# Mutations in an antibody Fv modelled against a nucleotidyltransferase-like protein

The target is a nucleotidyltransferase-like protein from Marinilabiliaceae.

Target sequence (residues cited without a prefix): MNIPGIDKKYCELVTNTLKQFPEIESAILFGSRAIGSYKNGSDIDIAIKGKAITNGICVKVSGILNEELPLPWKFDVIHFDSIQHSSLIDHINRVGTLIYG

Starting Fv (heavy chain H: and light chain L:, each numbered sequentially): VH: QVQLQQSGPRLVRPSQTLSLTCAISGDPISEGYIYLSWIRQSPSRGLEWLGRTLANFPGLNDYAVSVKSRITVNPDTSRNQFTLQLNSVTPEDTALYYCARKALKFSRGSFEKTFYWGQGTLVTVSS VL: QSALTQPASVSGSPGQSITISCTGTSSEDGKYFSVNWYQQHPDKAPKVLLYEVSQRPSGVSSRFSGSKSGNTASLTISGLQAEDQADYHCSSPESGSNWVFGGGTKLTVL

Here is the predicted structure of the unmutated complex.
Amino acid sequence: MNIPGIDKKYCELVTNTLKQFPEIESAILFGSRAIGSYKNGSDIDIAIKGKAITNGICVKVSGILNEELPLPWKFDVIHFDSIQHSSLIDHINRVGTLIYG
Amino acid sequence: QVQLQQSGPRLVRPSQTLSLTCAISGDPISEGYIYLSWIRQSPSRGLEWLGRTLANFPGLNDYAVSVKSRITVNPDTSRNQFTLQLNSVTPEDTALYYCARKALKFSRGSFEKTFYWGQGTLVTVSS
Amino acid sequence: QSALTQPASVSGSPGQSITISCTGTSSEDGKYFSVNWYQQHPDKAPKVLLYEVSQRPSGVSSRFSGSKSGNTASLTISGLQAEDQADYHCSSPESGSNWVFGGGTKLTVL
């Protein structure tokens, strides 16, 4: 896994967290880090994909990344297959980077 | 069942290095996240966290500001243990030392936290 | 000096409920204030009773419950029993940059 501006040791924590949920088939980086306009403290925006993903899984992944693990960034975790806004879907399809799966 | 067994000297002279070992036994270390910490207790200061390593992710160690210049916590996953080294000790380092383990245990779209403490090692720093 | 303040002692009679407080100094009216609770009998290691204010690990009696209001967390022990006589500690979360413990509270069962 490679997330722009993030050391490999932290990317390993993100990968290991996603692996704990077999419902997660893949993950797409989007937002400023996918575009390359990020700063050191910028959020990490991740869309997870999988037909079996529930809102409960998104909350748990977000809780582990934001509250449990020693990660200094805020993670925004969304379920790609449940996105209602067409502009967000289009953004992810245009600039999204596969980081897991 | 997970158990933490502590070993190390009970008497250390001032200016020397205090070294303690915590051996983990029972169920194998599962996938997920395992936090390994050292905490000490004295009548005058109560419970005081000293440092932590995240097993399998040793570049993420964290130490209390009060001891950061003198402390090292090292995991040894091949021996299923971790160590404390506290350099340049003084009589103020006399305390009951505990090792502690927190783990996130994952199952089917969920996880729970488990917590285990060693029985403690009383270390006296004296001439 | 600890950033978490506990009363030095509390007492109760068997069958009663008692509450032990833990007060911190948080920056947003306690919005993110959270604690863990530990029981420690004489000559024993601390045992986790509650984490994240109110979450009980497997094997901990439901007589132990937790809550918070602002910058104060409370441990409540219902149906007090003789074996509840122990020291009780609170701490900040382990996942923070500083894991800080309160001064401890000695519970005496009369």

All structures and effects on binding described here are calculated, not measured.

## Step 1

Combining H:L54H, H:F106D, H:G109M and H:S110E gives a large predicted loss against the starting design, which remains the current lead. Originally, H:F106 rests against Q20, F21 and I64, H:L54 touches P70, and the H:G109 backbone hydrogen-bonds to K60. The variant cannot be placed reliably. Aspartate probably suits the largely nonpolar patch at F21 and I64 poorly, but its effect is not isolated.

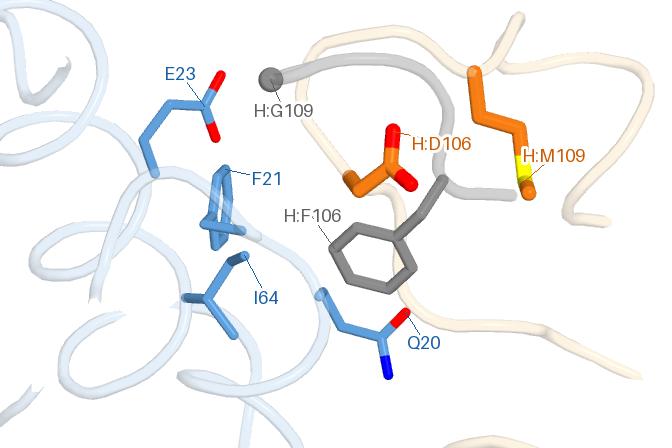
H:F106D and H:G109M overlaid on the earlier pose near Q20, F21, E23 and I64, with old side chains gray, new ones orange and target residues blue. In every panel, a dashed line is a polar contact in that particular model; the text goes by what most predictions agree on, which may be fewer bonds.

## Step 2

H:Y33G with H:S110T is predicted to weaken binding. In the lead, H:Y33 of CDR-H1 hydrogen-bonds to N16, T17 and the backbone of L13 and T17, and packs against N16 and L69, whereas H:S110 only grazes F21 and K60. No dependable pose emerges, but removing the tyrosine side chain is the likelier cause.

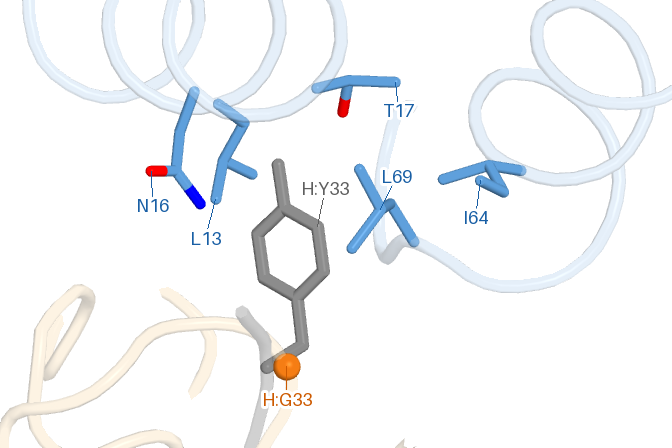
H:Y33G overlaid on the earlier pose beside L13, N16, T17 and L69.

## Step 3

With H:Y33I alone, predicted affinity falls. The new contacts are uncertain, but isoleucine offers neither a flat ring nor a hydroxyl, suggesting that hydrophobicity is not enough beside this target helix.

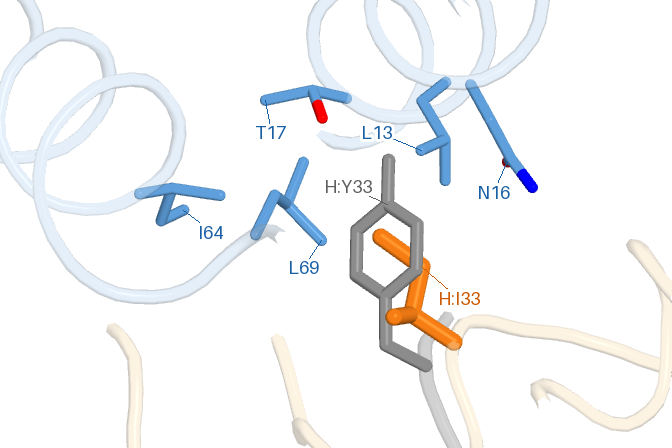
H:Y33I with L13, N16, T17 and L69.

## Step 4

H:L54W is disfavored by the calculation. This CDR-H2 leucine lies against P70 in a target loop. The larger indole may not fit there, although the variant has no trustworthy pose in which to check this.

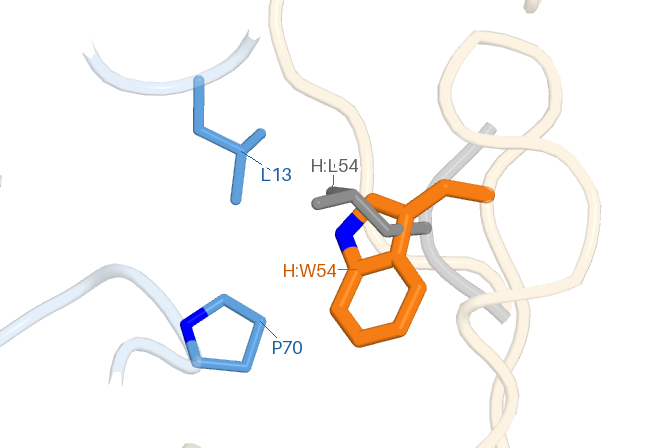
H:L54W superposed on the earlier pose near L13 and P70.

## Step 5

H:Y33M produces a large predicted loss. Flexible methionine presumably cannot replace the tyrosine's hydrogen bonds around N16 and T17. With its placement unresolved, the contacts do not explain why it fares worse than isoleucine.

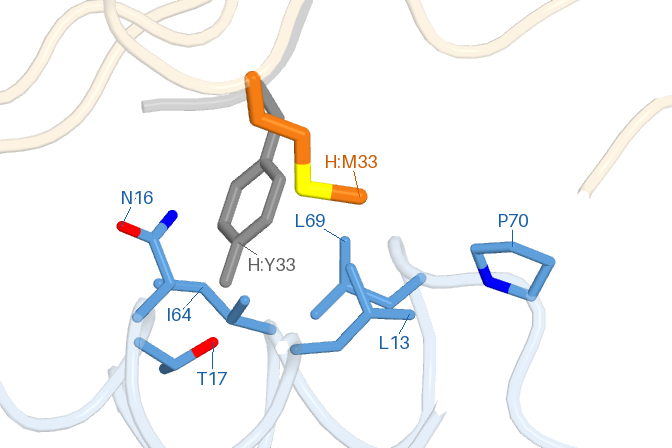
H:Y33M superposed on the earlier pose near L13, N16, T17 and L69.

## Step 6

Together, H:Y33W, H:Y35Q, H:F106I and H:S110Y lower predicted affinity. They alter the H:Y33 network, the H:Y35 hydrogen bond to the E68 backbone and the H:F106 packing at once, and the binding mode becomes uncertain. No single mutation can be blamed.

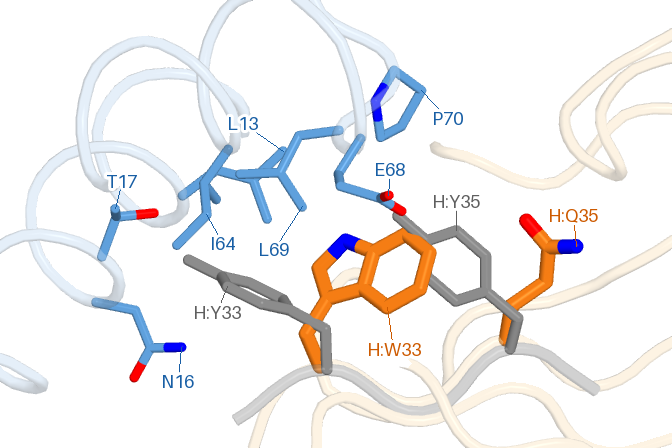
H:Y33W and H:Y35Q overlaid on the earlier pose near N16, T17, E68 and L69.

## Step 7

The calculation strongly disfavors the combination of H:E31G, H:F57Y, H:K102E and L:D29V. In the lead, H:K102 forms a salt bridge with E68 and H:F57 packs against E12 and L13, while the other two sites make no persistent contact. Repulsion between the new glutamate and E68 is a plausible cause, though it is not tested alone and the variant lacks a reliable pose.

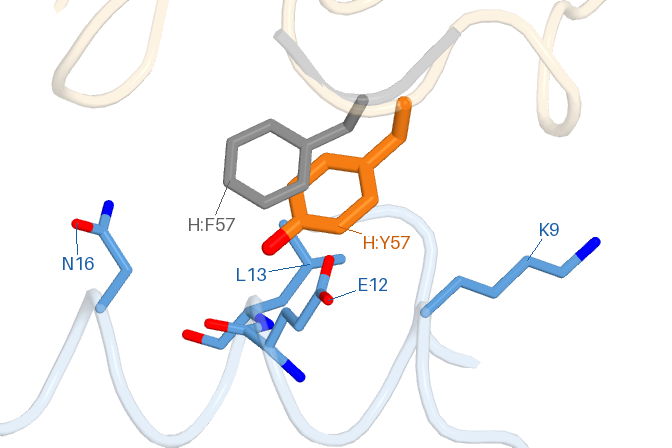
H:F57Y overlaid on the earlier pose beside K9, E12, L13 and N16.

## Step 8

H:G32A, H:Y33I, H:L54I and H:F57L give a predicted loss, so the starting design is still the current lead. Aromatic rings that meet L13 and its neighbors become aliphatic groups whose contacts cannot be assigned. H:Y33I, already disfavored alone, may suffice to explain the result.

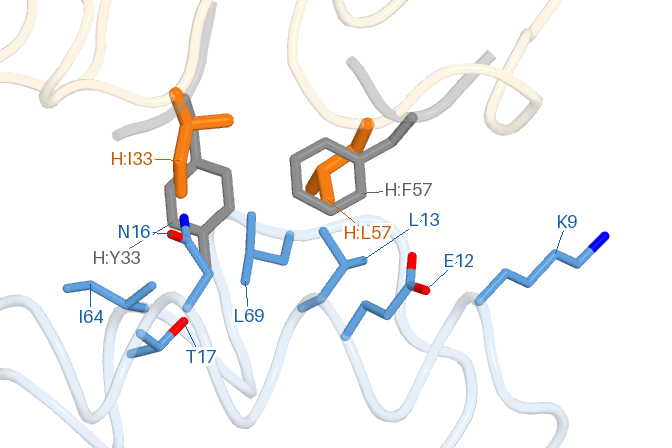
H:Y33I and H:F57L superposed on the earlier pose near E12, L13, N16 and T17.

## Step 9

H:K113M is predicted to strengthen binding and is carried forward. This CDR-H3 position exchanges a salt bridge with E68 for packing against the same residue. Because H:K102 also pairs with E68, a second lysine may not repay the cost of shedding its surrounding water.

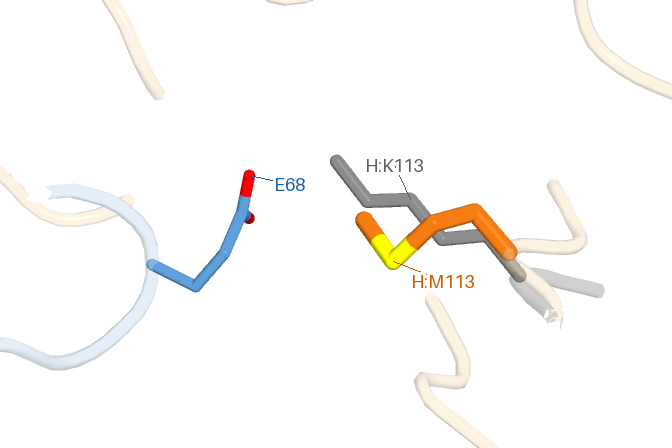
H:K113M beside E68.

## Step 10

Predicted affinity rises with H:E31N and H:F111Y, and both enter the current lead. H:Y111 lies against K60 and I64 as the phenylalanine does, while H:N31 gives up a marginal contact with Q20. These small differences do not explain the gain or show which mutation supplies it.

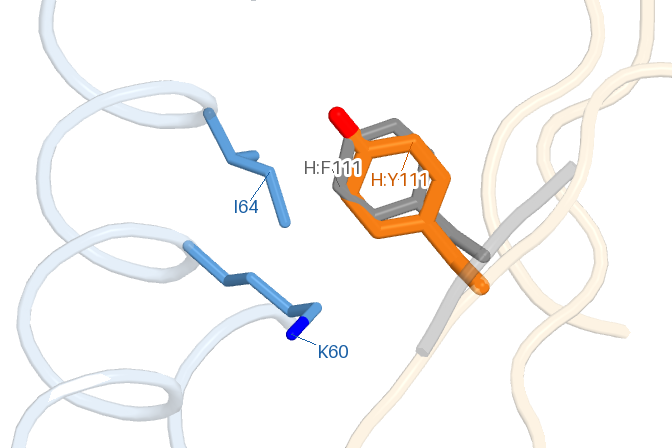
H:F111Y with K60 and I64.

## Step 11

L:S97H leaves predicted affinity essentially unchanged and is not retained. The CDR-L3 serine makes no lasting contact, whereas histidine reaches P70. An added contact therefore need not bring a predicted gain.

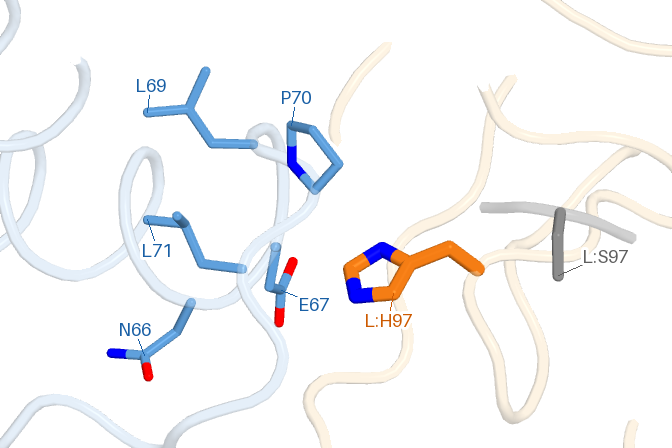
L:S97H near E67, L69, P70 and L71.

## Step 12

H:Y33N with H:S110K is predicted to weaken binding sharply. Asparagine can form hydrogen bonds but is probably too short to reproduce those of tyrosine, and lysine would bring positive charge near K60. Both explanations are tentative because the variant's position on the target is unresolved.

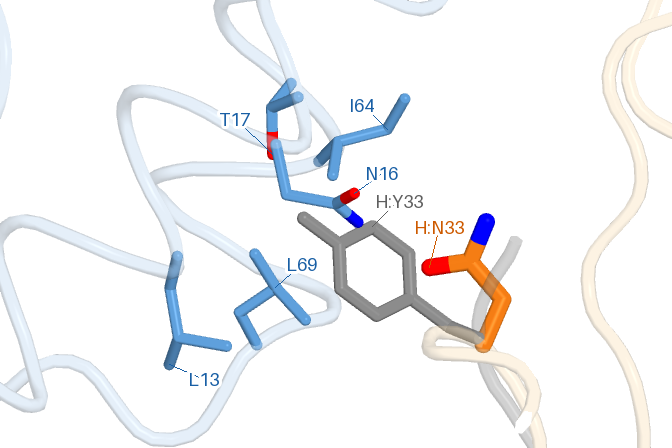
H:Y33N overlaid on the earlier pose near L13, N16, T17 and L69.

## Step 13

H:Y35F yields a large predicted gain and joins the current lead. Deleting the hydroxyl removes a hydrogen bond to the E68 backbone, and the ring instead packs against E68 and L69. Elsewhere, framework residue H:D62 now meets P70, and L:Y32 meets N66 and E67. A purely nonpolar ring may let the Fv settle more closely around the end of this helix.

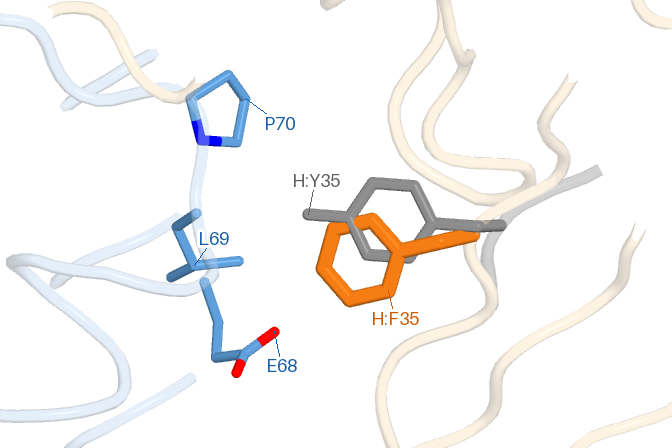
H:Y35F with E68, L69 and P70.

## Step 14

The set H:L104I, H:S110D, L:F33R and L:S97H is favored by the calculation, and all four are kept. H:D110 turns a packing contact with K60 into a salt bridge, and H:I104 lies against E68 where leucine meets I64. L:R33 preserves a backbone hydrogen bond to E67 but loses the phenylalanine's contact with V59. L:H97 has no stable partner, and L:Y32 leaves N66. The new charge pair could account for the gain, but it is not tested separately.

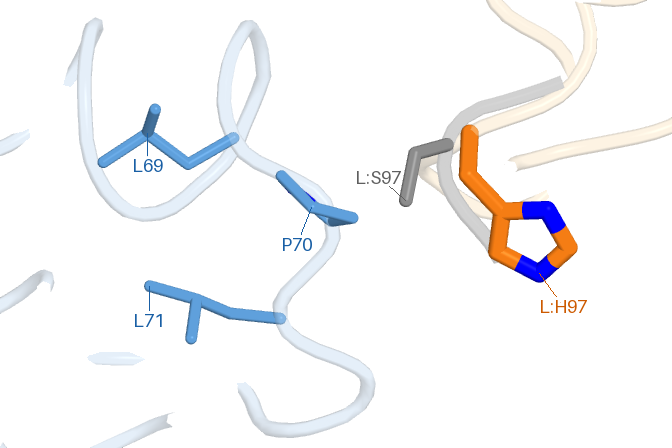
L:S97H near L69, P70 and L71.

## Step 15

H:I29V, H:R108G, L:R33K and L:W99R are about neutral in the calculation, so the current lead stands. Unlike the loosely engaged tryptophan, L:R99 forms a salt bridge with E68 and hydrogen-bonds to the E67 backbone, while H:L54 and H:L60 gain contact with P70. However, the backbone hydrogen bonds from L:R33 to E67 and from H:G109 to E23 disappear. These changes may offset one another.

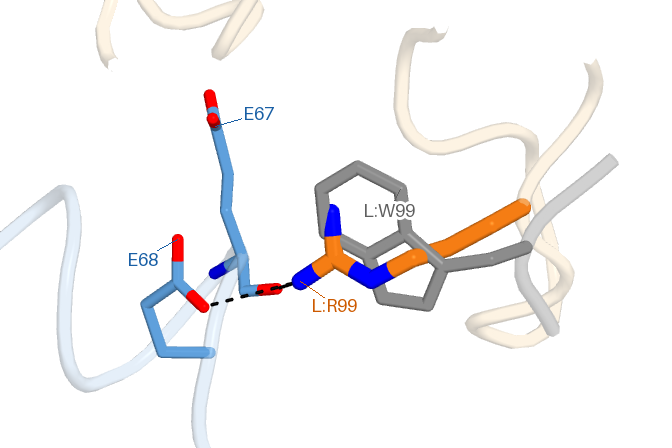
L:W99R beside E67 and E68.

## Step 16

With H:I104D, H:F106I, H:R108M and L:R33H, predicted affinity falls steeply. Aspartate would put negative charge where H:I104 touches E68, and H:F106I removes the ring lying against Q20, F21 and I64. Either could contribute, but no credible pose is obtained and the four effects cannot be separated.

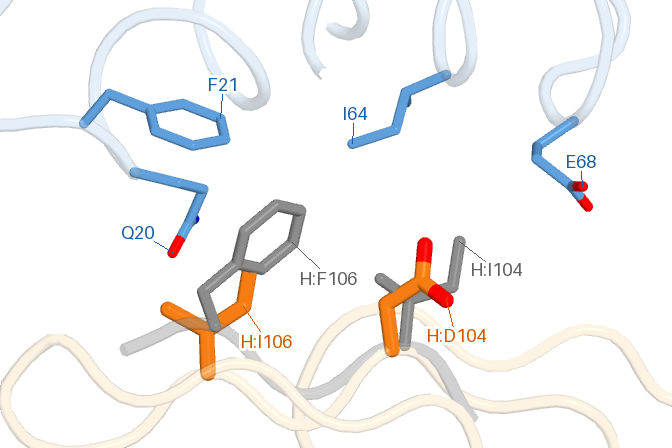
H:F106I and H:I104D overlaid on the earlier pose near Q20, F21, I64 and E68.

## Final design and target preferences

The best design is that of step 14, a large predicted gain over the start. It carries H:E31N, H:Y35F, H:L104I, H:S110D, H:F111Y, H:K113M, L:F33R and L:S97H.

Final Fv: VH: QVQLQQSGPRLVRPSQTLSLTCAISGDPISNGYIFLSWIRQSPSRGLEWLGRTLANFPGLNDYAVSVKSRITVNPDTSRNQFTLQLNSVTPEDTALYYCARKAIKFSRGDYEMTFYWGQGTLVTVSS VL: QSALTQPASVSGSPGQSITISCTGTSSEDGKYRSVNWYQQHPDKAPKVLLYEVSQRPSGVSSRFSGSKSGNTASLTISGLQAEDQADYHCSSPESGHNWVFGGGTKLTVL

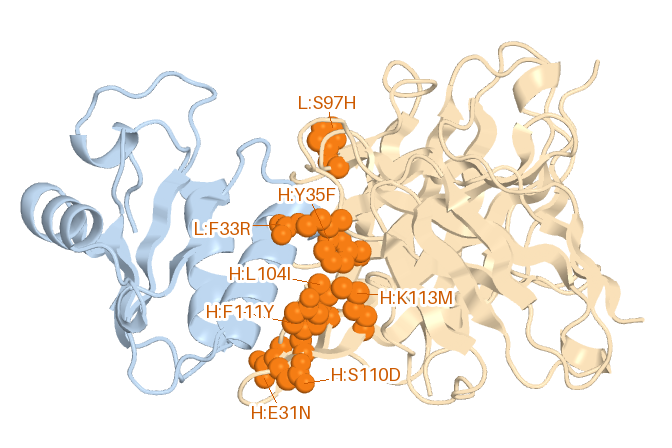
The final complex, with the target pale blue, the binder pale orange and side chains that differ from the start as orange spheres.

Along the target helix from K9 to Q20, the predictions favor H:Y33, which combines ring packing with hydrogen bonding; every variant replacing it is disfavored. Nonpolar H:L54, H:F57 and H:L60 surround L13. The favored designs also keep aromatic side chains against I64, finally H:F106 and H:Y111, and the best pairs acidic H:D110 with K60, although these three positions are only varied in combination.

Around E68, the predictions favor keeping the H:K102 salt bridge amid nonpolar side chains, with the clearest evidence for H:F35 and H:M113. L:R33 and L:S34 hydrogen-bond to neighboring E67. The calculations argue against replacing H:Y33 or enlarging H:L54 to tryptophan and, less directly, against removing the H:F106 ring or adding acidic residues beside E68.